Student: The target is an mRNA interferase from Clostridia, or possibly one domain of it. Its site spans several strands and loops, and the binder is a nanobody, numbered sequentially along its chain.

Target: MAGRIYRGDLYYVDLEPVVGSEQGGLRPALIIQNNIGNFYSPTVIVAALSGRIETKAKMPTHHLIKANGRLEDDSLVLLEQIRTVDKSRLHEFAGHLNESDMLDVDKCLAISIALDKLYSSR

Starting nanobody: QVQLQESGGGLVQPGGSLRLSCSASGSFSSLKSAGWYRQALGKQRELVANILRRGRTIYIDSVKGRFTISRDNAKNMVYLQMNSLKPEDTAVYFCNALIRGKSSDEEDRNYWGQGTQVTVSS

Modelled complex:
Amino acid sequence: MAGRIYRGDLYYVDLEPVVGSEQGGLRPALIIQNNIGNFYSPTVIVAALSGRIETKAKMPTHHLIKANGRLEDDSLVLLEQIRTVDKSRLHEFAGHLNESDMLDVDKCLAISIALDKLYSSR
Amino acid sequence: QVQLQESGGGLVQPGGSLRLSCSASGSFSSLKSAGWYRQALGKQRELVANILRRGRTIYIDSVKGRFTISRDNAKNMVYLQMNSLKPEDTAVYFCNALIRGKSSDEEDRNYWGQGTQVTVSS
């Protein structure tokens, strides 16, 4: 039985296959899809996580999150590495981000897909 | 650079067992995860099992309870013990490793072995 998937959840996701500079392999990813979609669609939208955080942490589409008991390393959420995946690609649960992290993720995502002017016009 | 080499494949009767091994030419000290994928004829490559840096394991549902992944860091080895084998397990099995990038500007990299054939038939 599939459990419920919520926006802000982290899962280990099988991202294979990939081409070129796409982030691949089994790695943590953040659920960024809205919860209506998460509950009723066979697919979710995810943003990949990466462990290289030094210079890359300064990019406006990257958000740093700290390791936890299930997420083994401090990681960058890469809001430019978003992908729709079938729910069957989701494996082990790796945590849930707090509201503060998700607000920052929202800003990074808006920049990544050119919706940031909607934020600044408010 | 890391090179991965699988061994232990072969022909086995249904209900039998095989143990796959994956050796790495480089050190596993930078290993973030390692695992096994398989590809049956005419199908896409699929995840089978993965072991994370701290030892947490991930399995797809169809192999849970039958397959066991393990790792020996001193020998740079990853193992897949496959018990109660079924014809549906027939595939080329690929070793995979996610290795931490060497510098702040280098992304984590996935390395793949060449594959080892497992055939389960009467």

Tutor: All structures and binding effects here are computed, and would need experiments to confirm them.

Student: Take Ile58→Glu in CDR2 with Ser104→Glu in CDR3. Ile58 packs against target Tyr12, Leu26, His91 and Glu92; Ser104 grazes target Arg52, Glu54 and Thr55.

Tutor: The pair is predicted to be severely damaging, and no reliable binding arrangement emerges. Burying a charge beside target Leu26 and Glu92 could be costly, but either replacement may be responsible.

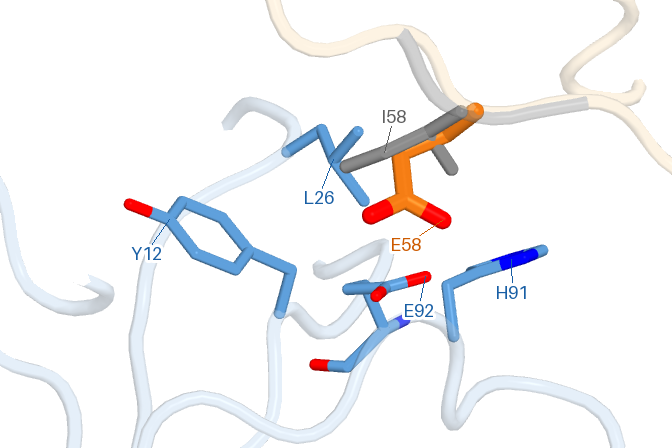
Ile58→Glu near target Tyr12, Leu26, His91 and Glu92, with the old side chain gray, the new orange and target residues blue. Here and below, any dashes link polar atoms that lie close in one sampled model; the text follows the consensus of the predictions, so the two can differ.

Student: What about Arg56→Lys with Ser103→Arg? Arg56 lies against the target's like-charged Arg70 and hydrogen-bonds to its Phe93 backbone. Ser103's backbone bonds to target Arg52.

Tutor: Computed binding is essentially unchanged. Lys56 forms a salt bridge with target Glu92 instead, while Arg103 keeps the backbone bond, which needs no particular side chain.

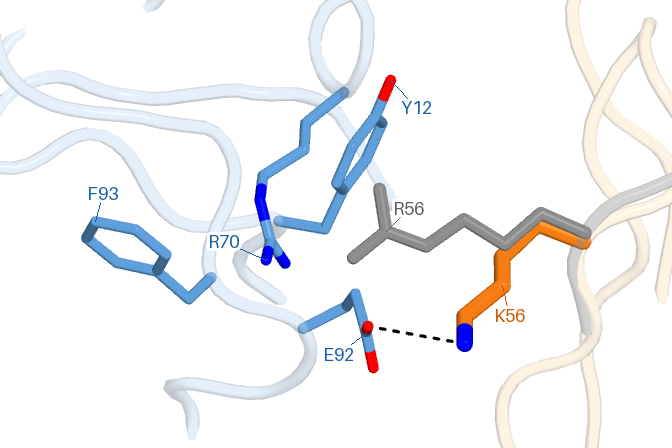
Arg56→Lys with target Arg70, Glu92 and Phe93.

Student: And Arg53→Asn? This CDR2 arginine hydrogen-bonds to target Glu72 and pairs with target Asp73.

Tutor: It is predicted to be tolerated. The salt bridge goes but Asn53's backbone still bonds to Glu72, so the charge seems dispensable.

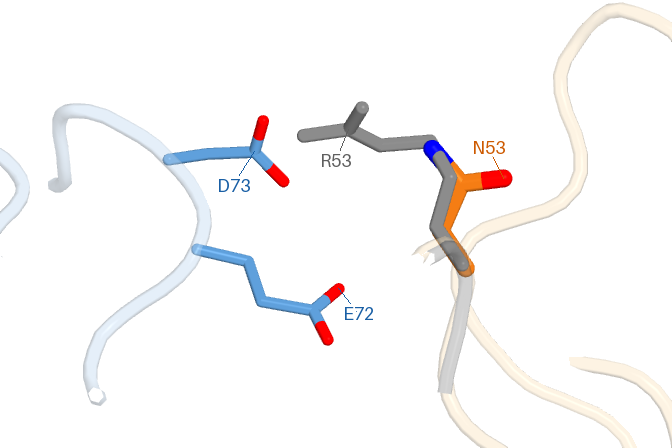
Arg53→Asn with target Glu72 and Asp73.

Student: Next door, Leu52 rests on target Tyr12 and Glu72. What does Leu52→Asn do?

Tutor: The mutant ranks worse. Asn52 gains a hydrogen bond to Glu72 but leaves Tyr12, and binder residues 53 and 54 lose backbone bonds to Glu72. Leucine's nonpolar packing probably holds the loop in place.

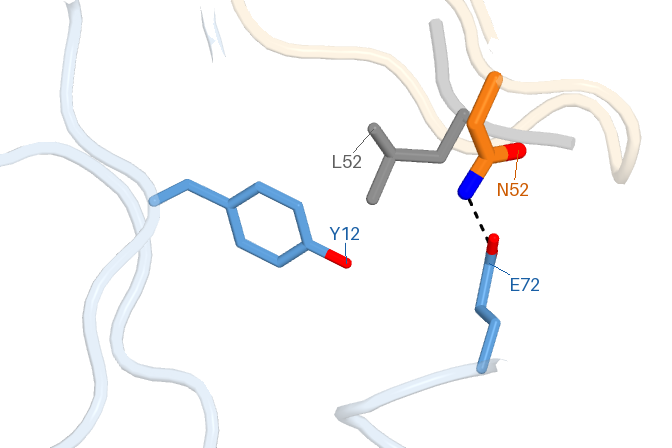
Leu52→Asn with target Tyr12 and Glu72.

Student: How about Ser104→Ala, where serine only skims the target's Arg52 loop?

Tutor: It ranks level with the incumbent, the best design so far. Ala104 touches target Glu54 and bonds through its backbone to target Arg52, so the hydroxyl appears unnecessary.

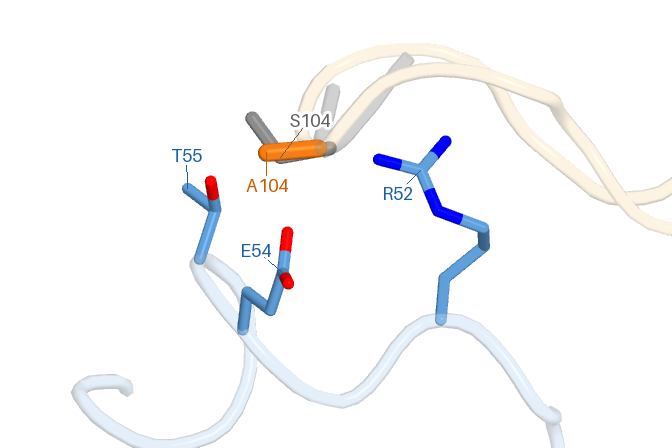
Ser104→Ala with target Arg52, Glu54 and Thr55.

Student: Consider Arg100→Trp with Ser103→Arg, both in CDR3. Arg100 hardly reaches target Arg52, to which Ser103's backbone bonds.

Tutor: This is predicted to be advantageous and becomes the incumbent. Trp100 lies across target Pro28, Ser50 and Gly51, while Arg103 loses the backbone bond. Binder Lys32 now pairs with target Asp73, and binder Asp108 bonds to Ser50. The broad ring covering more surface is a plausible cause, though it isn't tested alone.

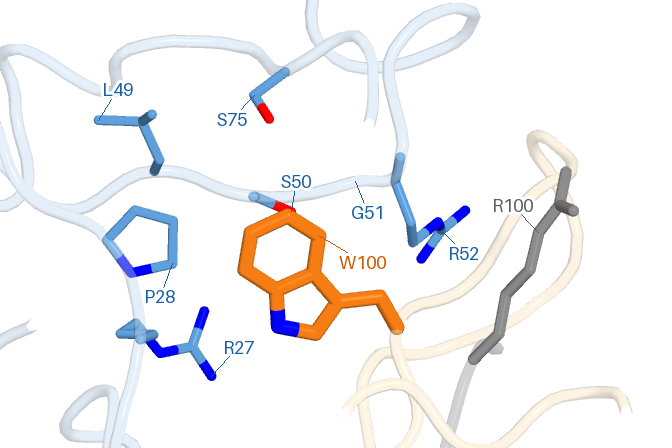
Arg100→Trp with target Pro28, Ser50, Gly51 and Arg52.

Student: What of Asp105→Ser, at a CDR3 position with no lasting target contact?

Tutor: The predicted effect is neutral. Serine doesn't engage the target either, which probably explains it.

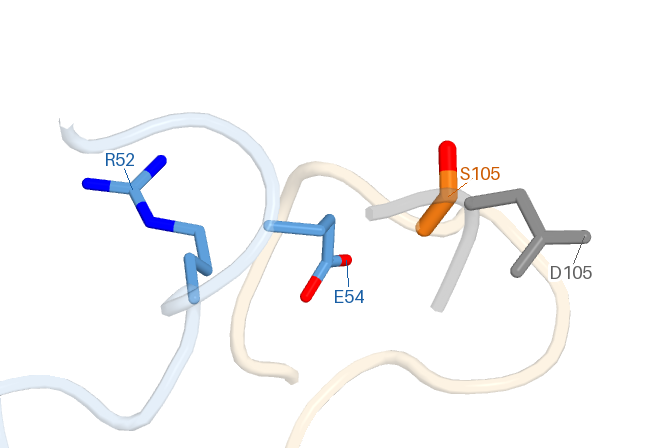
Asp105→Ser with target Arg52 and Glu54.

Student: Suppose Ile58→Ser comes with Glu106→Asp. Ile58 sits on the target's Tyr12 and Leu26 patch; Glu106 brushes target Arg52.

Tutor: Computed binding goes down. Asp106 remains peripheral, but Ser58 retains only a faint touch on target Glu92, and binder Arg56 loses hydrogen bonds. Lost nonpolar packing at 58 is the likelier cause.

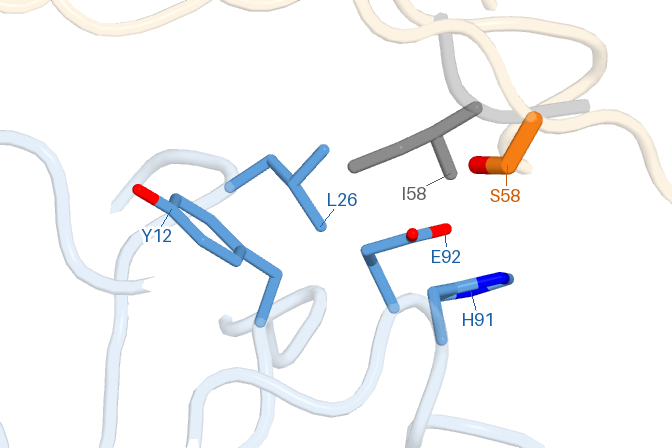
Ile58→Ser with target Tyr12, Leu26, His91 and Glu92.

Student: And Arg56→Phe with Arg103→Lys? Arg56 now bonds to the backbones of target Arg70 and Phe93 and pairs with Glu92. Arg103 grazes target Arg52.

Tutor: The pair is predicted to be tolerated, although Phe56 has no stable contact and Lys103 stays marginal. Binder Lys32 picks up target Tyr12 and Pro28. That may compensate, or Arg56's bonds may be worth little beside a like charge.

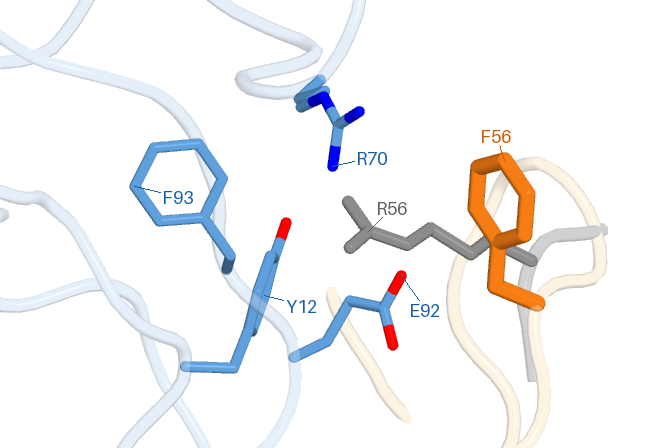
Arg56→Phe with target Arg70, Glu92 and Phe93.

Student: How does Trp100→Gln with Ser104→Trp fare? Trp100 covers target Pro28, Ser50 and Gly51, and Ser104 contacts target Thr55.

Tutor: The predicted effect is negative. Gln100 offers a hydrogen bond to the Gly51 backbone, Trp104 leans on target Lys56, and binder Lys32 loses its salt bridge. Either lost ring packing or added bulk at 104 could explain it.

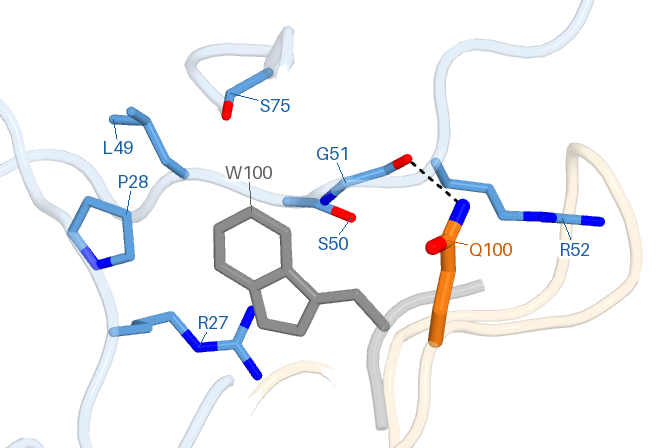
Trp100→Gln with target Pro28, Ser50 and Gly51.

Student: In CDR1, Ser33 scarcely meets target Leu26. What happens with Ser33→Ile?

Tutor: It is expected to help, and the incumbent takes it on. Ile33 packs against target Tyr12 and Leu26, probably filling nonpolar space that serine leaves open. Binder Trp100 gains contact with target Arg52 and Asp73, though binder Ile58 slips off Leu26.

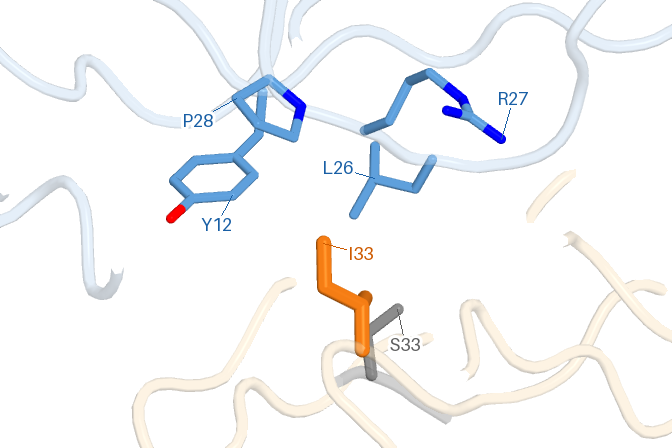
Ser33→Ile with target Tyr12 and Leu26.

Student: What about Leu98→Tyr with Asn110→Arg in CDR3? Leu98 rests against target Arg27; Asn110 lightly touches target Glu16, Gly24, Gly25 and Arg27.

Tutor: The mutant ranks far worse. Tyr98 hydrogen-bonds to Arg27 and Arg110 forms a salt bridge with Glu16, yet binder Tyr37 and Asp108 lose bonds to the target backbone. The larger side chains may disturb the fit, but the contacts don't readily explain so large a drop.

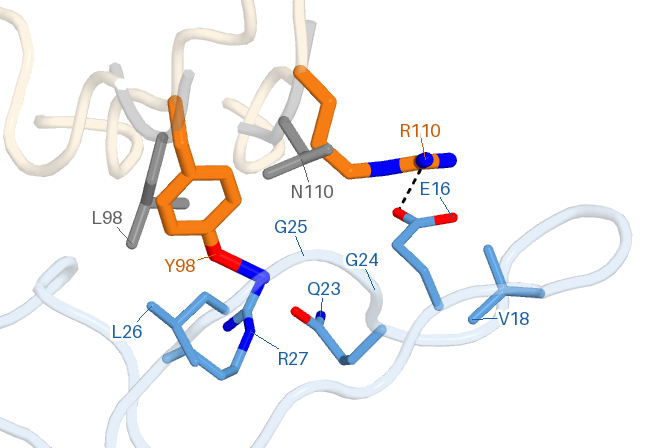
Leu98→Tyr and Asn110→Arg with target Glu16, Gly24 and Arg27.

Student: Take Asn50→Gly in CDR2 with Asp108→Glu in CDR3. Asn50 packs against target Leu26. Asp108 pairs with target Arg27 and bonds to Ser50 and the Gly51 backbone.

Tutor: Computed binding goes up, so both replacements join the incumbent. Glu108 keeps those interactions and also reaches target Arg52. Gly50 all but leaves Leu26, and binder Ile58 regains it. The longer acid, the freed space, or both may be at work.

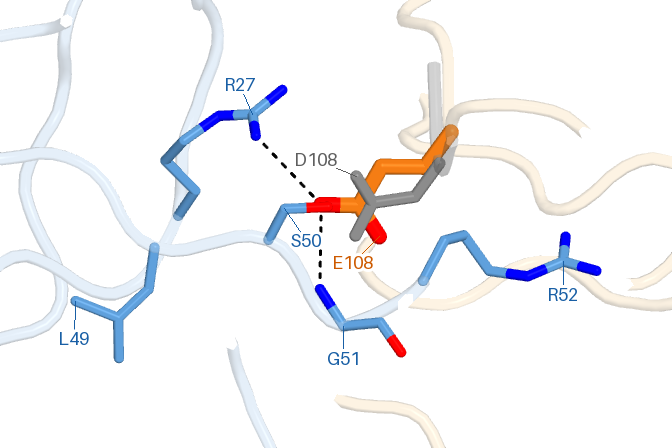
Asp108→Glu with target Arg27, Ser50, Gly51 and Arg52.

Student: And Gly55→Asn, where this CDR2 glycine just brushes target Glu72?

Tutor: It ranks about the same. Asn55 is equally remote, presumably with room to spare.

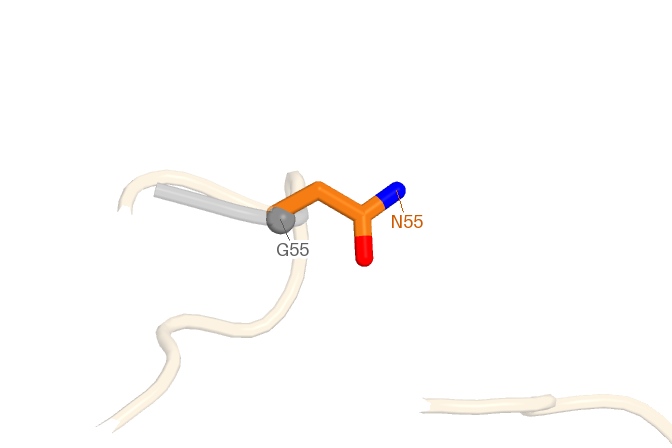
Gly55→Asn, with no target residue near enough to draw.

Student: What of Trp100→Arg with Gly101→Gln? Trp100 now lies against target Gly51, Arg52 and Asp73, and Gly101's backbone bonds to Arg52.

Tutor: The predicted effect is neutral. Arg100 hydrogen-bonds to the backbone of target Arg52, Gln101 makes no lasting contact, and binder Glu107 meets target Ile53. Tryptophan thus seems replaceable in this setting, perhaps because the new contacts compensate.

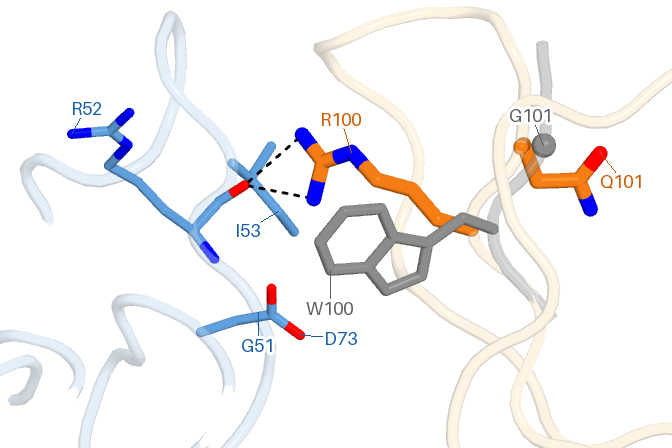
Trp100→Arg and Gly101→Gln with target Gly51, Arg52 and Asp73.

Student: How about Arg54→Leu with Asn96→Thr? Arg54 packs and hydrogen-bonds against target Glu72; Asn96, in CDR3, grazes target Gly25.

Tutor: Computed binding holds steady. Leu54 keeps the packing and its own backbone bond, suggesting that the charge matters little. Thr96 has no stable contact.

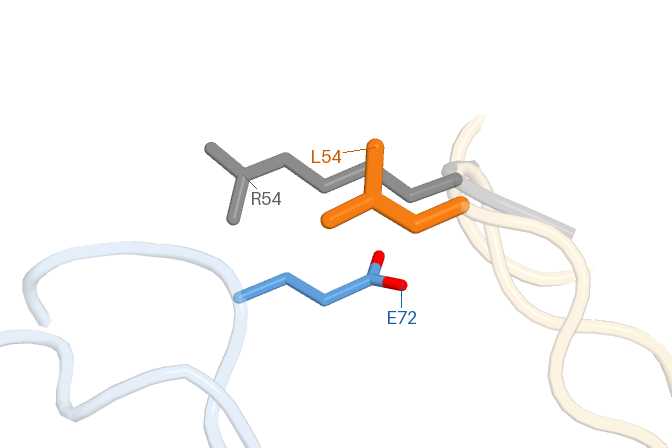
Arg54→Leu with target Glu72.

Student: And Arg54→Gln with Ser104→Asn? Arg54 has those same Glu72 contacts, while Ser104 now bonds to target Arg52 and Glu54.

Tutor: This is predicted to be tolerated, leaving the incumbent in place. Gln54 also keeps the packing and backbone bond. Asn104 merely rests on target Glu54, so serine's bonds seem to add little.

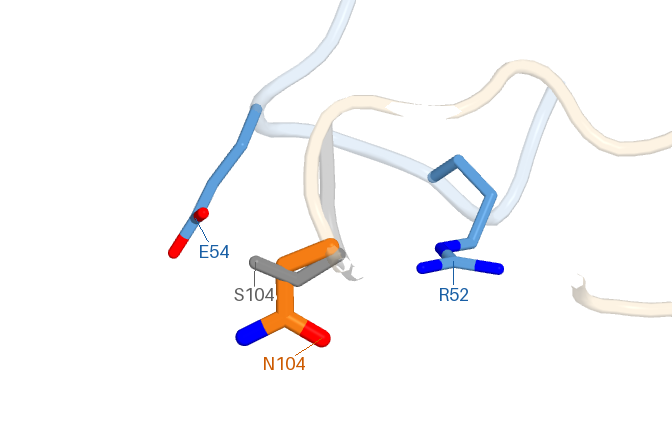
Ser104→Asn with target Arg52 and Glu54.

Student: Which design comes out best overall?

Tutor: The one carrying Ser33→Ile, Asn50→Gly, Arg100→Trp, Ser103→Arg and Asp108→Glu. It ranks far better than the start, with a confidently predicted interface.

Final nanobody: QVQLQESGGGLVQPGGSLRLSCSASGSFSSLKIAGWYRQALGKQRELVAGILRRGRTIYIDSVKGRFTISRDNAKNMVYLQMNSLKPEDTAVYFCNALIWGKRSDEEERNYWGQGTQVTVSS

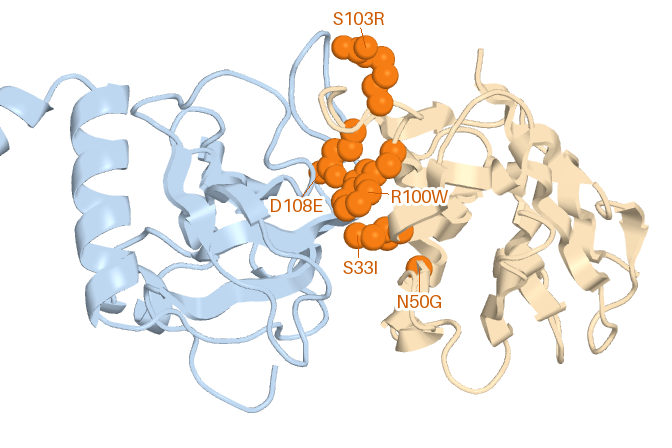
The final complex, with the target pale blue, the binder pale orange and side chains differing from the start as orange spheres.

Student: So what does this target want from a binder?

Tutor: The predictions favor nonpolar side chains around target Tyr12 and Leu26, supplied by binder Ile33, Leu52 and Ile58. Positions 33 and 52 have the cleanest evidence, since each is changed alone. Framework Tyr37 and Trp112 also contact the target's Asp14 and Glu16 region, but are untested.

Along the target's Ser50 to Arg52 stretch, the favored design has tryptophan at binder position 100, though arginine can serve alongside Gln101. It has glutamate at 108, paired with target Arg27, together with glycine at 50. Target Glu72 seems to need CDR2 backbone bonds more than positive charges, and binder positions 53 to 56, 103 and 105 accept the replacements tried.

The predictions argue against polar residues at binder 52 and, less directly, at 58. They also disfavor Gln100 with Trp104, and enlarging 98 and 110 together, even when that adds a hydrogen bond and a salt bridge.